A leucine on a helix of the target, a branch 1 histidine phosphatase superfamily protein from Bacillales, is the hub of this site, with loops on either side. The starting design, a 93-residue minibinder, meets it with its third strand and second helix. Nothing here is measured in the lab: structures and outcomes alike are computed.

Target sequence: MNKTLLNALRNGGFIFYARHGEATVGSDLANLNFQNCLTQRNLSETGRRQAIYYGEILRYLRIPFEIPVSSSPYCRTIETAQLAFGSGNVQINPFWVEINRLSENLPSNDRQIILSNLQSILEYIPDKGNNKMIVDHIFPAKVGLGPIPYMGTVIIKPKGRGNGYDIVGQLSLEDWSTLDS

Starting binder: MSETEEQHRRIEAILRAIARNGGSFGTDVRLFEDPEAGTFTLEYRRRGSSEVERLALPNPRAMSPEDFRQLLNNARNYLRSRGLTELAAFYDQ

That leucine is target L38. Every change is made to the binder, and each mutant is built on the best design so far and compared with it.

## Mutant 1: A56->Y

The predicted effect of A56->Y is strongly unfavorable for binding. Binder A56, on strand 3, forms a backbone hydrogen bond to target N36, and the mutant has no reliable docked position. Tyrosine offers the same backbone, so the bulk of its ring is the likely problem.

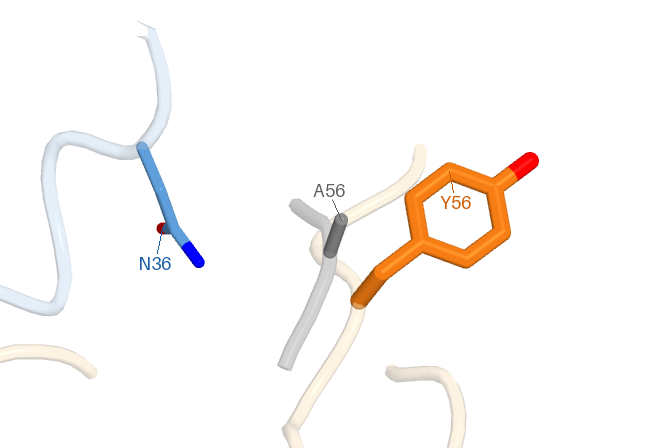
A56->Y beside target N36, with the old side chain gray, the new one orange and the target blue. Throughout, dashed lines are the polar contacts of just the one model drawn; a bond that most other predictions lack is treated as absent in the text.

## Mutant 2: D67->N/Y78->I

When D67->N/Y78->I is introduced, modelled binding is greatly weakened. On helix 2, binder D67 rests against target L29 and hydrogen-bonds to the backbone of target A30, while binder Y78 covers target L38 and N42. The mutant cannot be placed with confidence, and either the lost charge or the lost ring could be responsible.

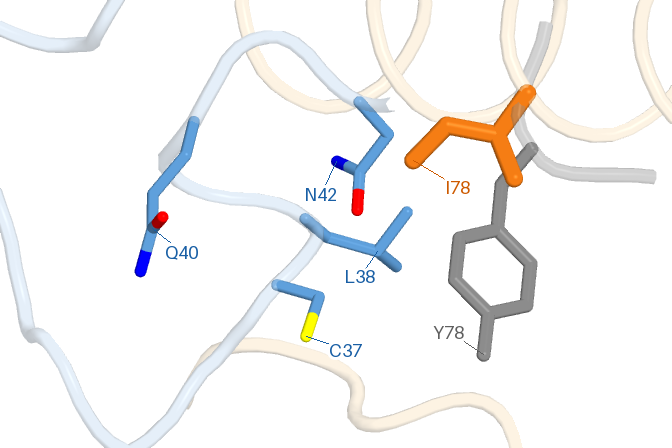
Y78->I with target C37, L38, Q40 and N42.

## Mutant 3: D67->L/Q70->T

D67->L/Q70->T has far lower predicted affinity than the starting design. Binder Q70 normally hydrogen-bonds to target S27 and lies against target L29. Threonine has less reach, and a leucine side chain at 67 cannot hydrogen-bond at all. Either may explain why no dependable complex emerges.

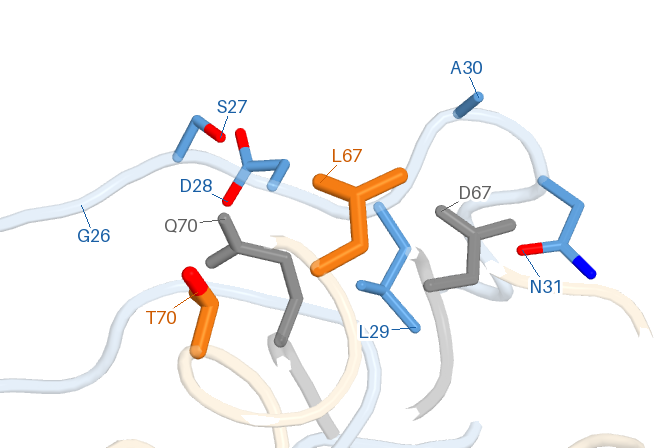
D67->L/Q70->T along the target loop from G26 to N31.

## Mutant 4: L71->E/N73->M

The computed effect of L71->E/N73->M on binding is highly unfavorable. Beforehand, binder L71 touches target L38 and binder N73 hydrogen-bonds to the backbone of target V25; afterwards, the docking is uncertain. Burying a carboxylate against a leucine is probably costly, though methionine also gives up a polar amide.

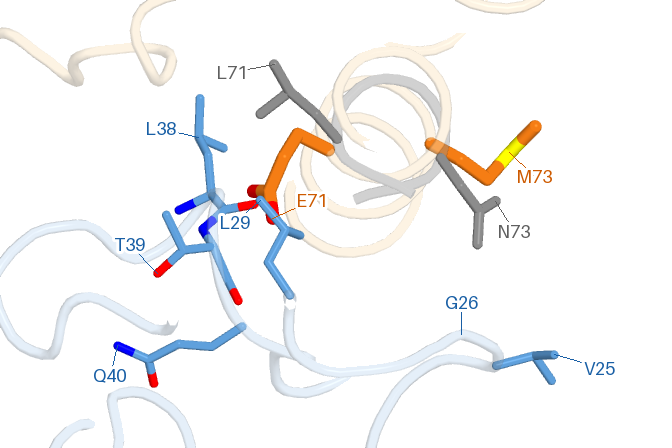
L71->E/N73->M laid onto the earlier pose, near target V25, L29 and L38.

## Mutant 5: D67->L/Y78->I

With D67->L/Y78->I in place, binding is expected to weaken sharply. The changes remove both the carboxylate facing target A30 and the ring over target L38 and N42, and no convincing placement results. Their separate costs are unknown, and the starting design stays.

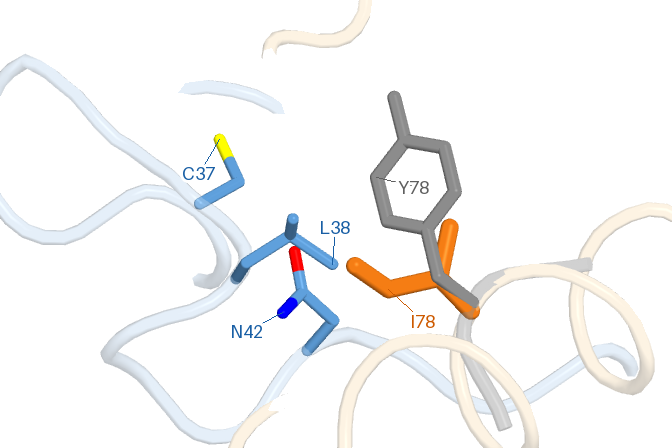
Y78->I next to target C37, L38 and N42.

## Mutant 6: S81->A

S81->A gives far higher predicted affinity and is carried forward. Alanine sits against target S44 just as serine does, and further along helix 2, binder D67 gains a hydrogen bond to the backbone of target N31. Alanine favors helices and has no hydroxyl to strip of water, either of which may suit this spot.

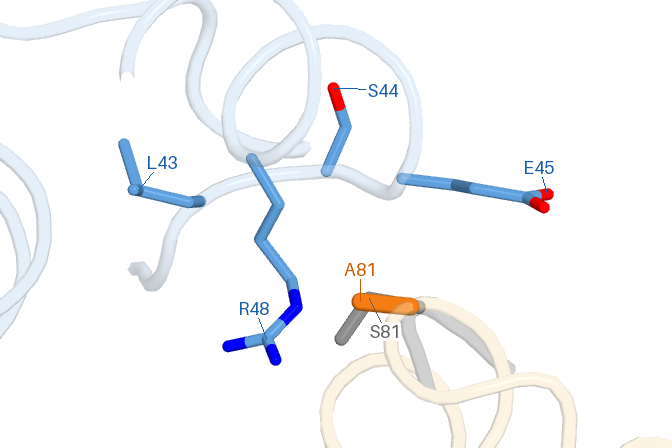
S81->A with target L43, S44, E45 and R48.

## Mutant 7: A56->L/L57->F/N77->D

The modelled effect of A56->L/L57->F/N77->D is favorable for binding, and all three changes are kept. The positions retain their respective target partners, N36, L38 and T24. Elsewhere, binder N73 loses its bond to target V25, and binder A75 eases off target L38. Phenylalanine may cover that leucine better, but no single change can be credited.

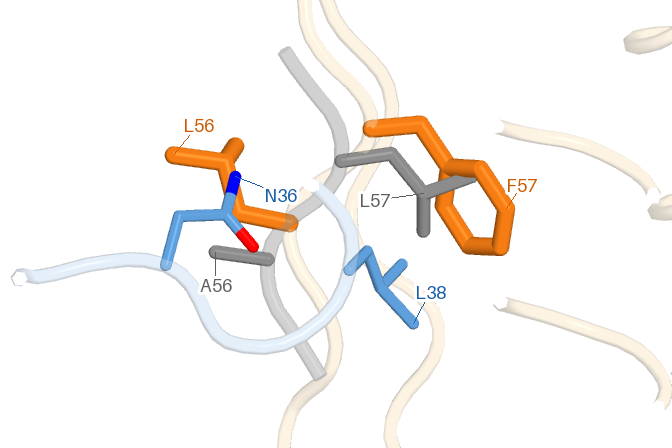
A56->L/L57->F beside target N36 and L38.

## Mutant 8: L55->T/D67->N/Y78->L

When L55->T/D67->N/Y78->L enters the best design so far, predicted binding is severely weakened. Binder L55 and Y78 both contact target L38, and binder D67 now bonds to the backbone of target A30 and N31. The mutant finds no trustworthy fit, plausibly because it combines smaller side chains around the leucine with a weaker hydrogen-bond acceptor at the loop.

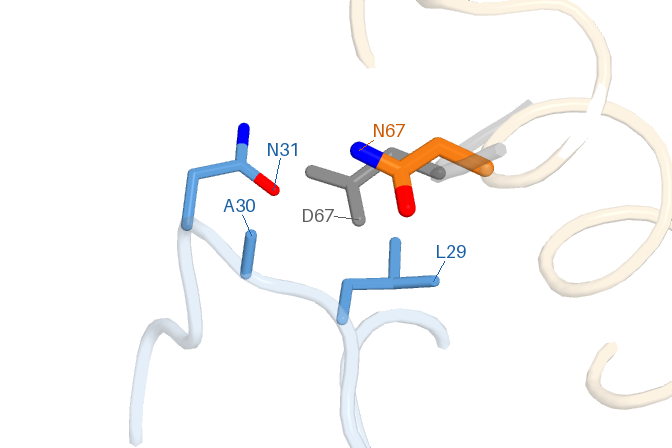
D67->N with target L29, A30 and N31.

## Mutant 9: Y78->F

Y78->F has lower computed affinity than the best design so far. Tyrosine presses on target L38 and N42, whereas phenylalanine only grazes target C37 and N42. Binder D67 also loses its bond to target N31. Only the hydroxyl differs, which suggests that it helps seat the ring, and perhaps the helix with it.

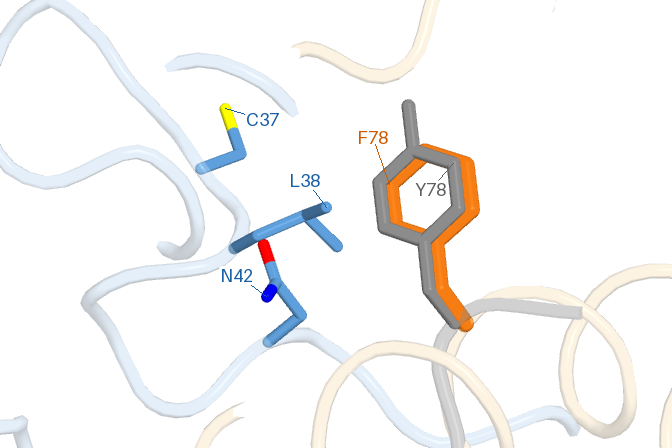
Y78->F among target C37, L38 and N42.

## Mutant 10: N74->F

The expected effect of N74->F is very unfavorable for binding. Binder N74 touches target L38 and hydrogen-bonds to the backbone of target L38 and Q40. A phenyl ring cannot make those bonds and probably crowds the space, which would explain why the mutant has no clear docking position.

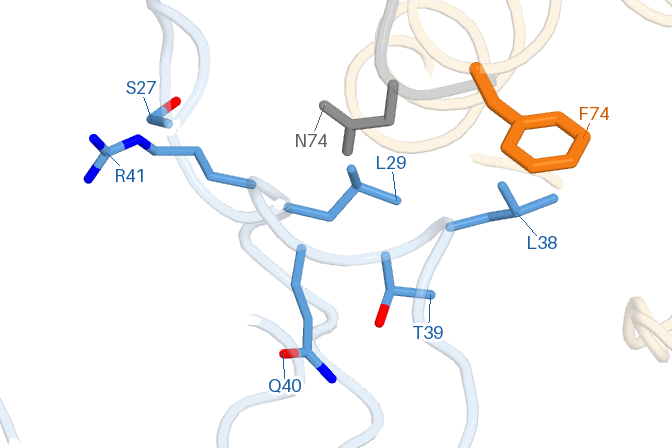
N74->F laid onto the earlier pose, near target L38, T39, Q40 and R41.

## Mutant 11: N73->L

Introducing N73->L leaves predicted binding essentially unchanged, and the change is not kept. Binder N73 no longer has a lasting target contact, and leucine gains none, so the position appears to matter little in this design.

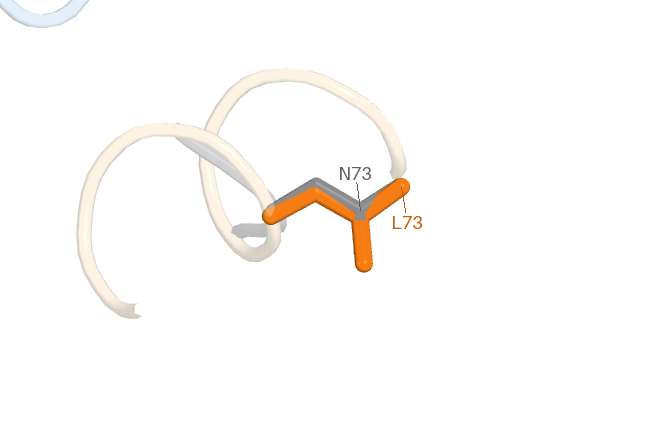
N73->L, with no target residue near enough to draw.

## Mutant 12: T27->V/Q70->D

T27->V/Q70->D has higher modelled affinity and becomes the best design so far. Binder position 27, on strand 1, makes no persistent target contact either way. Aspartate at 70 stays against target L29 but gives up glutamine's packing and hydrogen bond with target S27. The contacts do not explain the gain, which could come from either change.

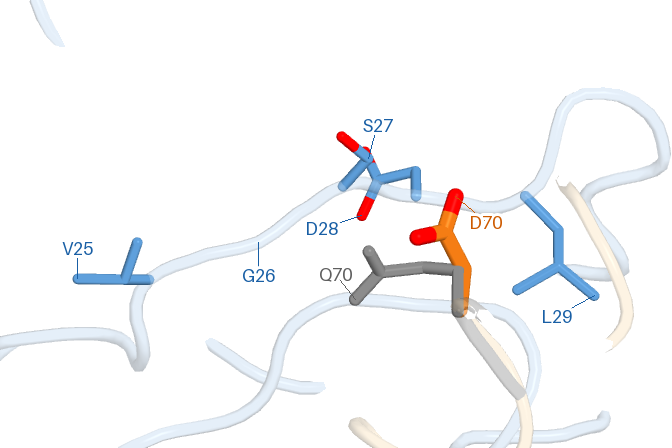
Q70->D beside the target loop from V25 to L29.

## Mutant 13: D67->L/A75->S

The predicted effect of D67->L/A75->S on binding is strongly unfavorable. Leucine at 67 still meets target L29 but loses the packing with target A30 and both backbone hydrogen bonds. Binder S75 contacts target L38 more fully than alanine does, and binder L71 reaches target L29. The extra packing apparently cannot replace those bonds, although a hydroxyl beside target L38 may carry its own cost.

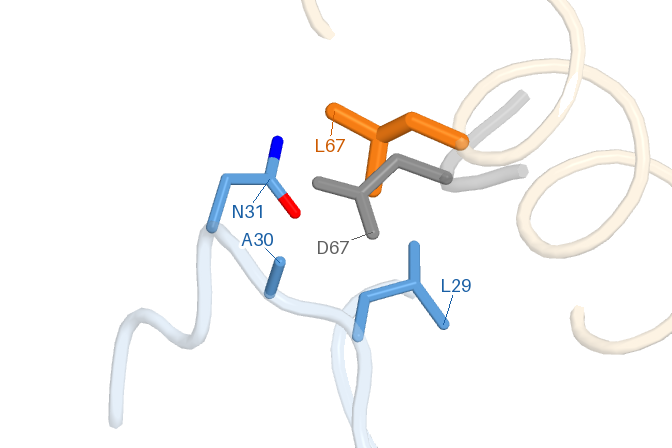
D67->L facing target L29, A30 and N31.

## Mutant 14: L56->F/F57->R/P58->E

Once L56->F/F57->R/P58->E is introduced, computed binding is much weaker. Binder L56 holds the backbone bond to target N36, binder F57 lies on target L38, and binder P58, in the following loop, brushes target N36 and T39. The mutant's placement is unreliable. A charge against the leucine is one plausible cause, and another aromatic ring at 56 is a second.

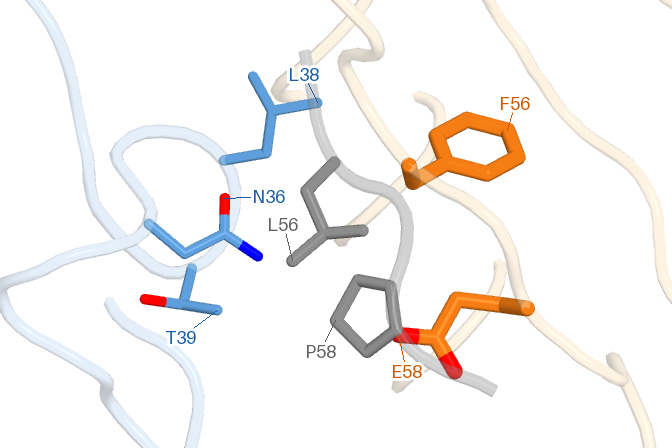
L56->F/P58->E with target N36, L38 and T39.

## Mutant 15: L71->P/Y78->K

L71->P/Y78->K has far lower expected affinity. The binder adopts a different pose, in which neither position keeps its hold on target L38 or finds another steady partner. Proline probably distorts helix 2, while lysine puts a flexible, charged chain in place of a flat packing surface.

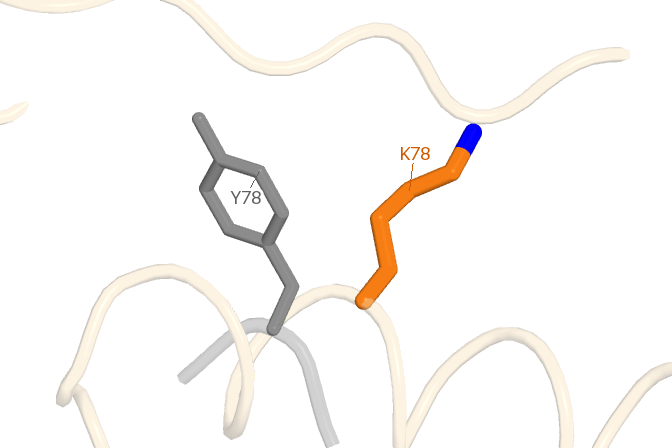
Y78->K with the old binder laid onto the new pose and no target residue near enough to draw.

## Mutant 16: D67->W/A81->Y/R82->D

The modelled effect of D67->W/A81->Y/R82->D is severely unfavorable for binding. Binder R82 normally lies along target R48 and forms a salt bridge with target E79, which aspartate would tend to repel. Tyrosine at 81 may crowd target S44, and tryptophan removes the loop-binding carboxylate at 67. With no credible complex, these explanations cannot be separated.

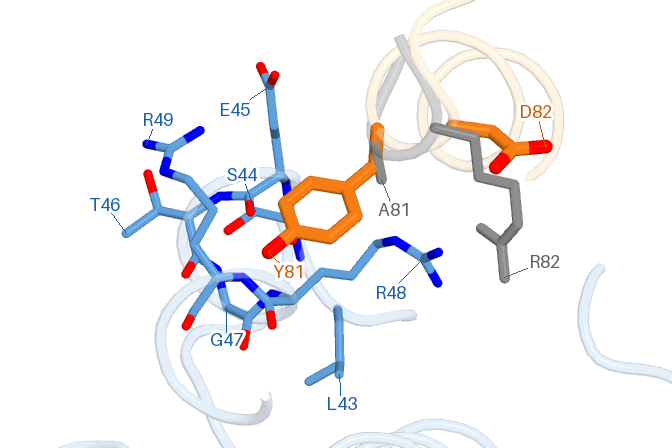
A81->Y/R82->D laid onto the earlier pose, near target S44, E45 and R48.

## Mutant 17: R82->K

When R82->K is introduced, predicted binding is weakened, so arginine stays. Lysine still lies against the like-charged target R48 but loses the salt bridge to target E79. It seems to keep the repulsion without the compensation that arginine's longer, broader side chain provides.

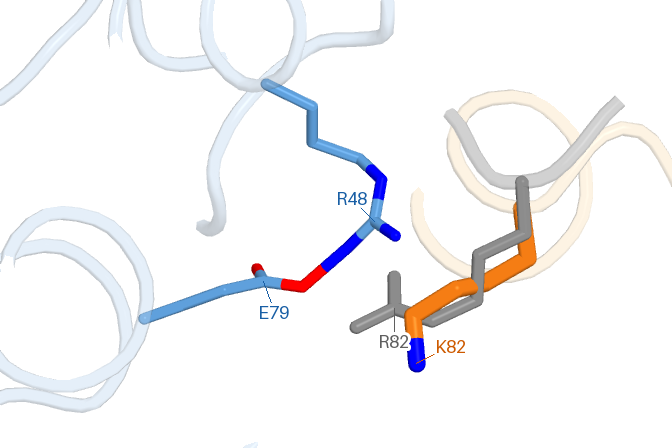
R82->K with target R48 and E79.

## The resulting design

The best design overall is mutant 12, which carries T27->V/A56->L/L57->F/Q70->D/N77->D/S81->A. It is predicted to bind far better than the start, and its interface is modelled with confidence.

Final binder: MSETEEQHRRIEAILRAIARNGGSFGVDVRLFEDPEAGTFTLEYRRRGSSEVERLLFPNPRAMSPEDFRDLLNNARDYLRARGLTELAAFYDQ

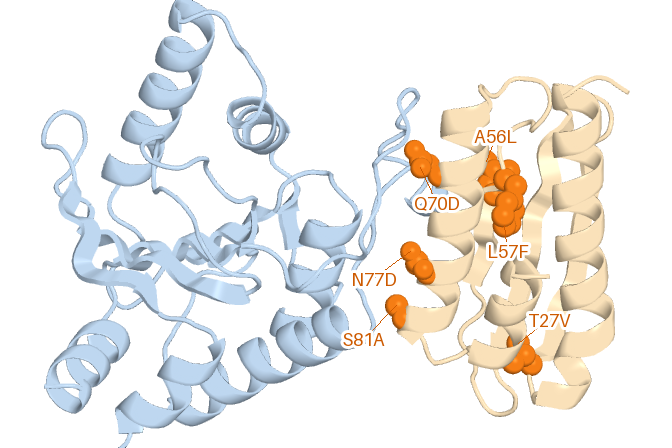
The final complex, target pale blue and binder pale orange, with side chains that differ from the start as orange spheres.

## What this target wants

The predictions favor a hydrophobic collar around target L38, built from binder L55, F57, L71 and Y78, with tyrosine preferred even over phenylalanine at 78. Beside it, they favor compact polar side chains that bond to the target's backbone: binder N74 for target L38 and Q40, and binder D67 for target A30 and N31. Every mutant lacking D67 fares far worse, though each carries other changes too. Binder L56 adds a backbone bond to target N36.

Further along helix 2, the predictions prefer alanine at 81 against target S44 and arginine at 82 to reach target E79. Binder D70 and D77 fit against target L29 and T24, but like V27, L56 and F57 in the binder, they are supported only in combination.

The predictions argue against aromatic rings at binder positions 56 and 74. Less directly, since the evidence comes from combined changes, they also argue against charges in the collar, proline within helix 2 and bulk at 81.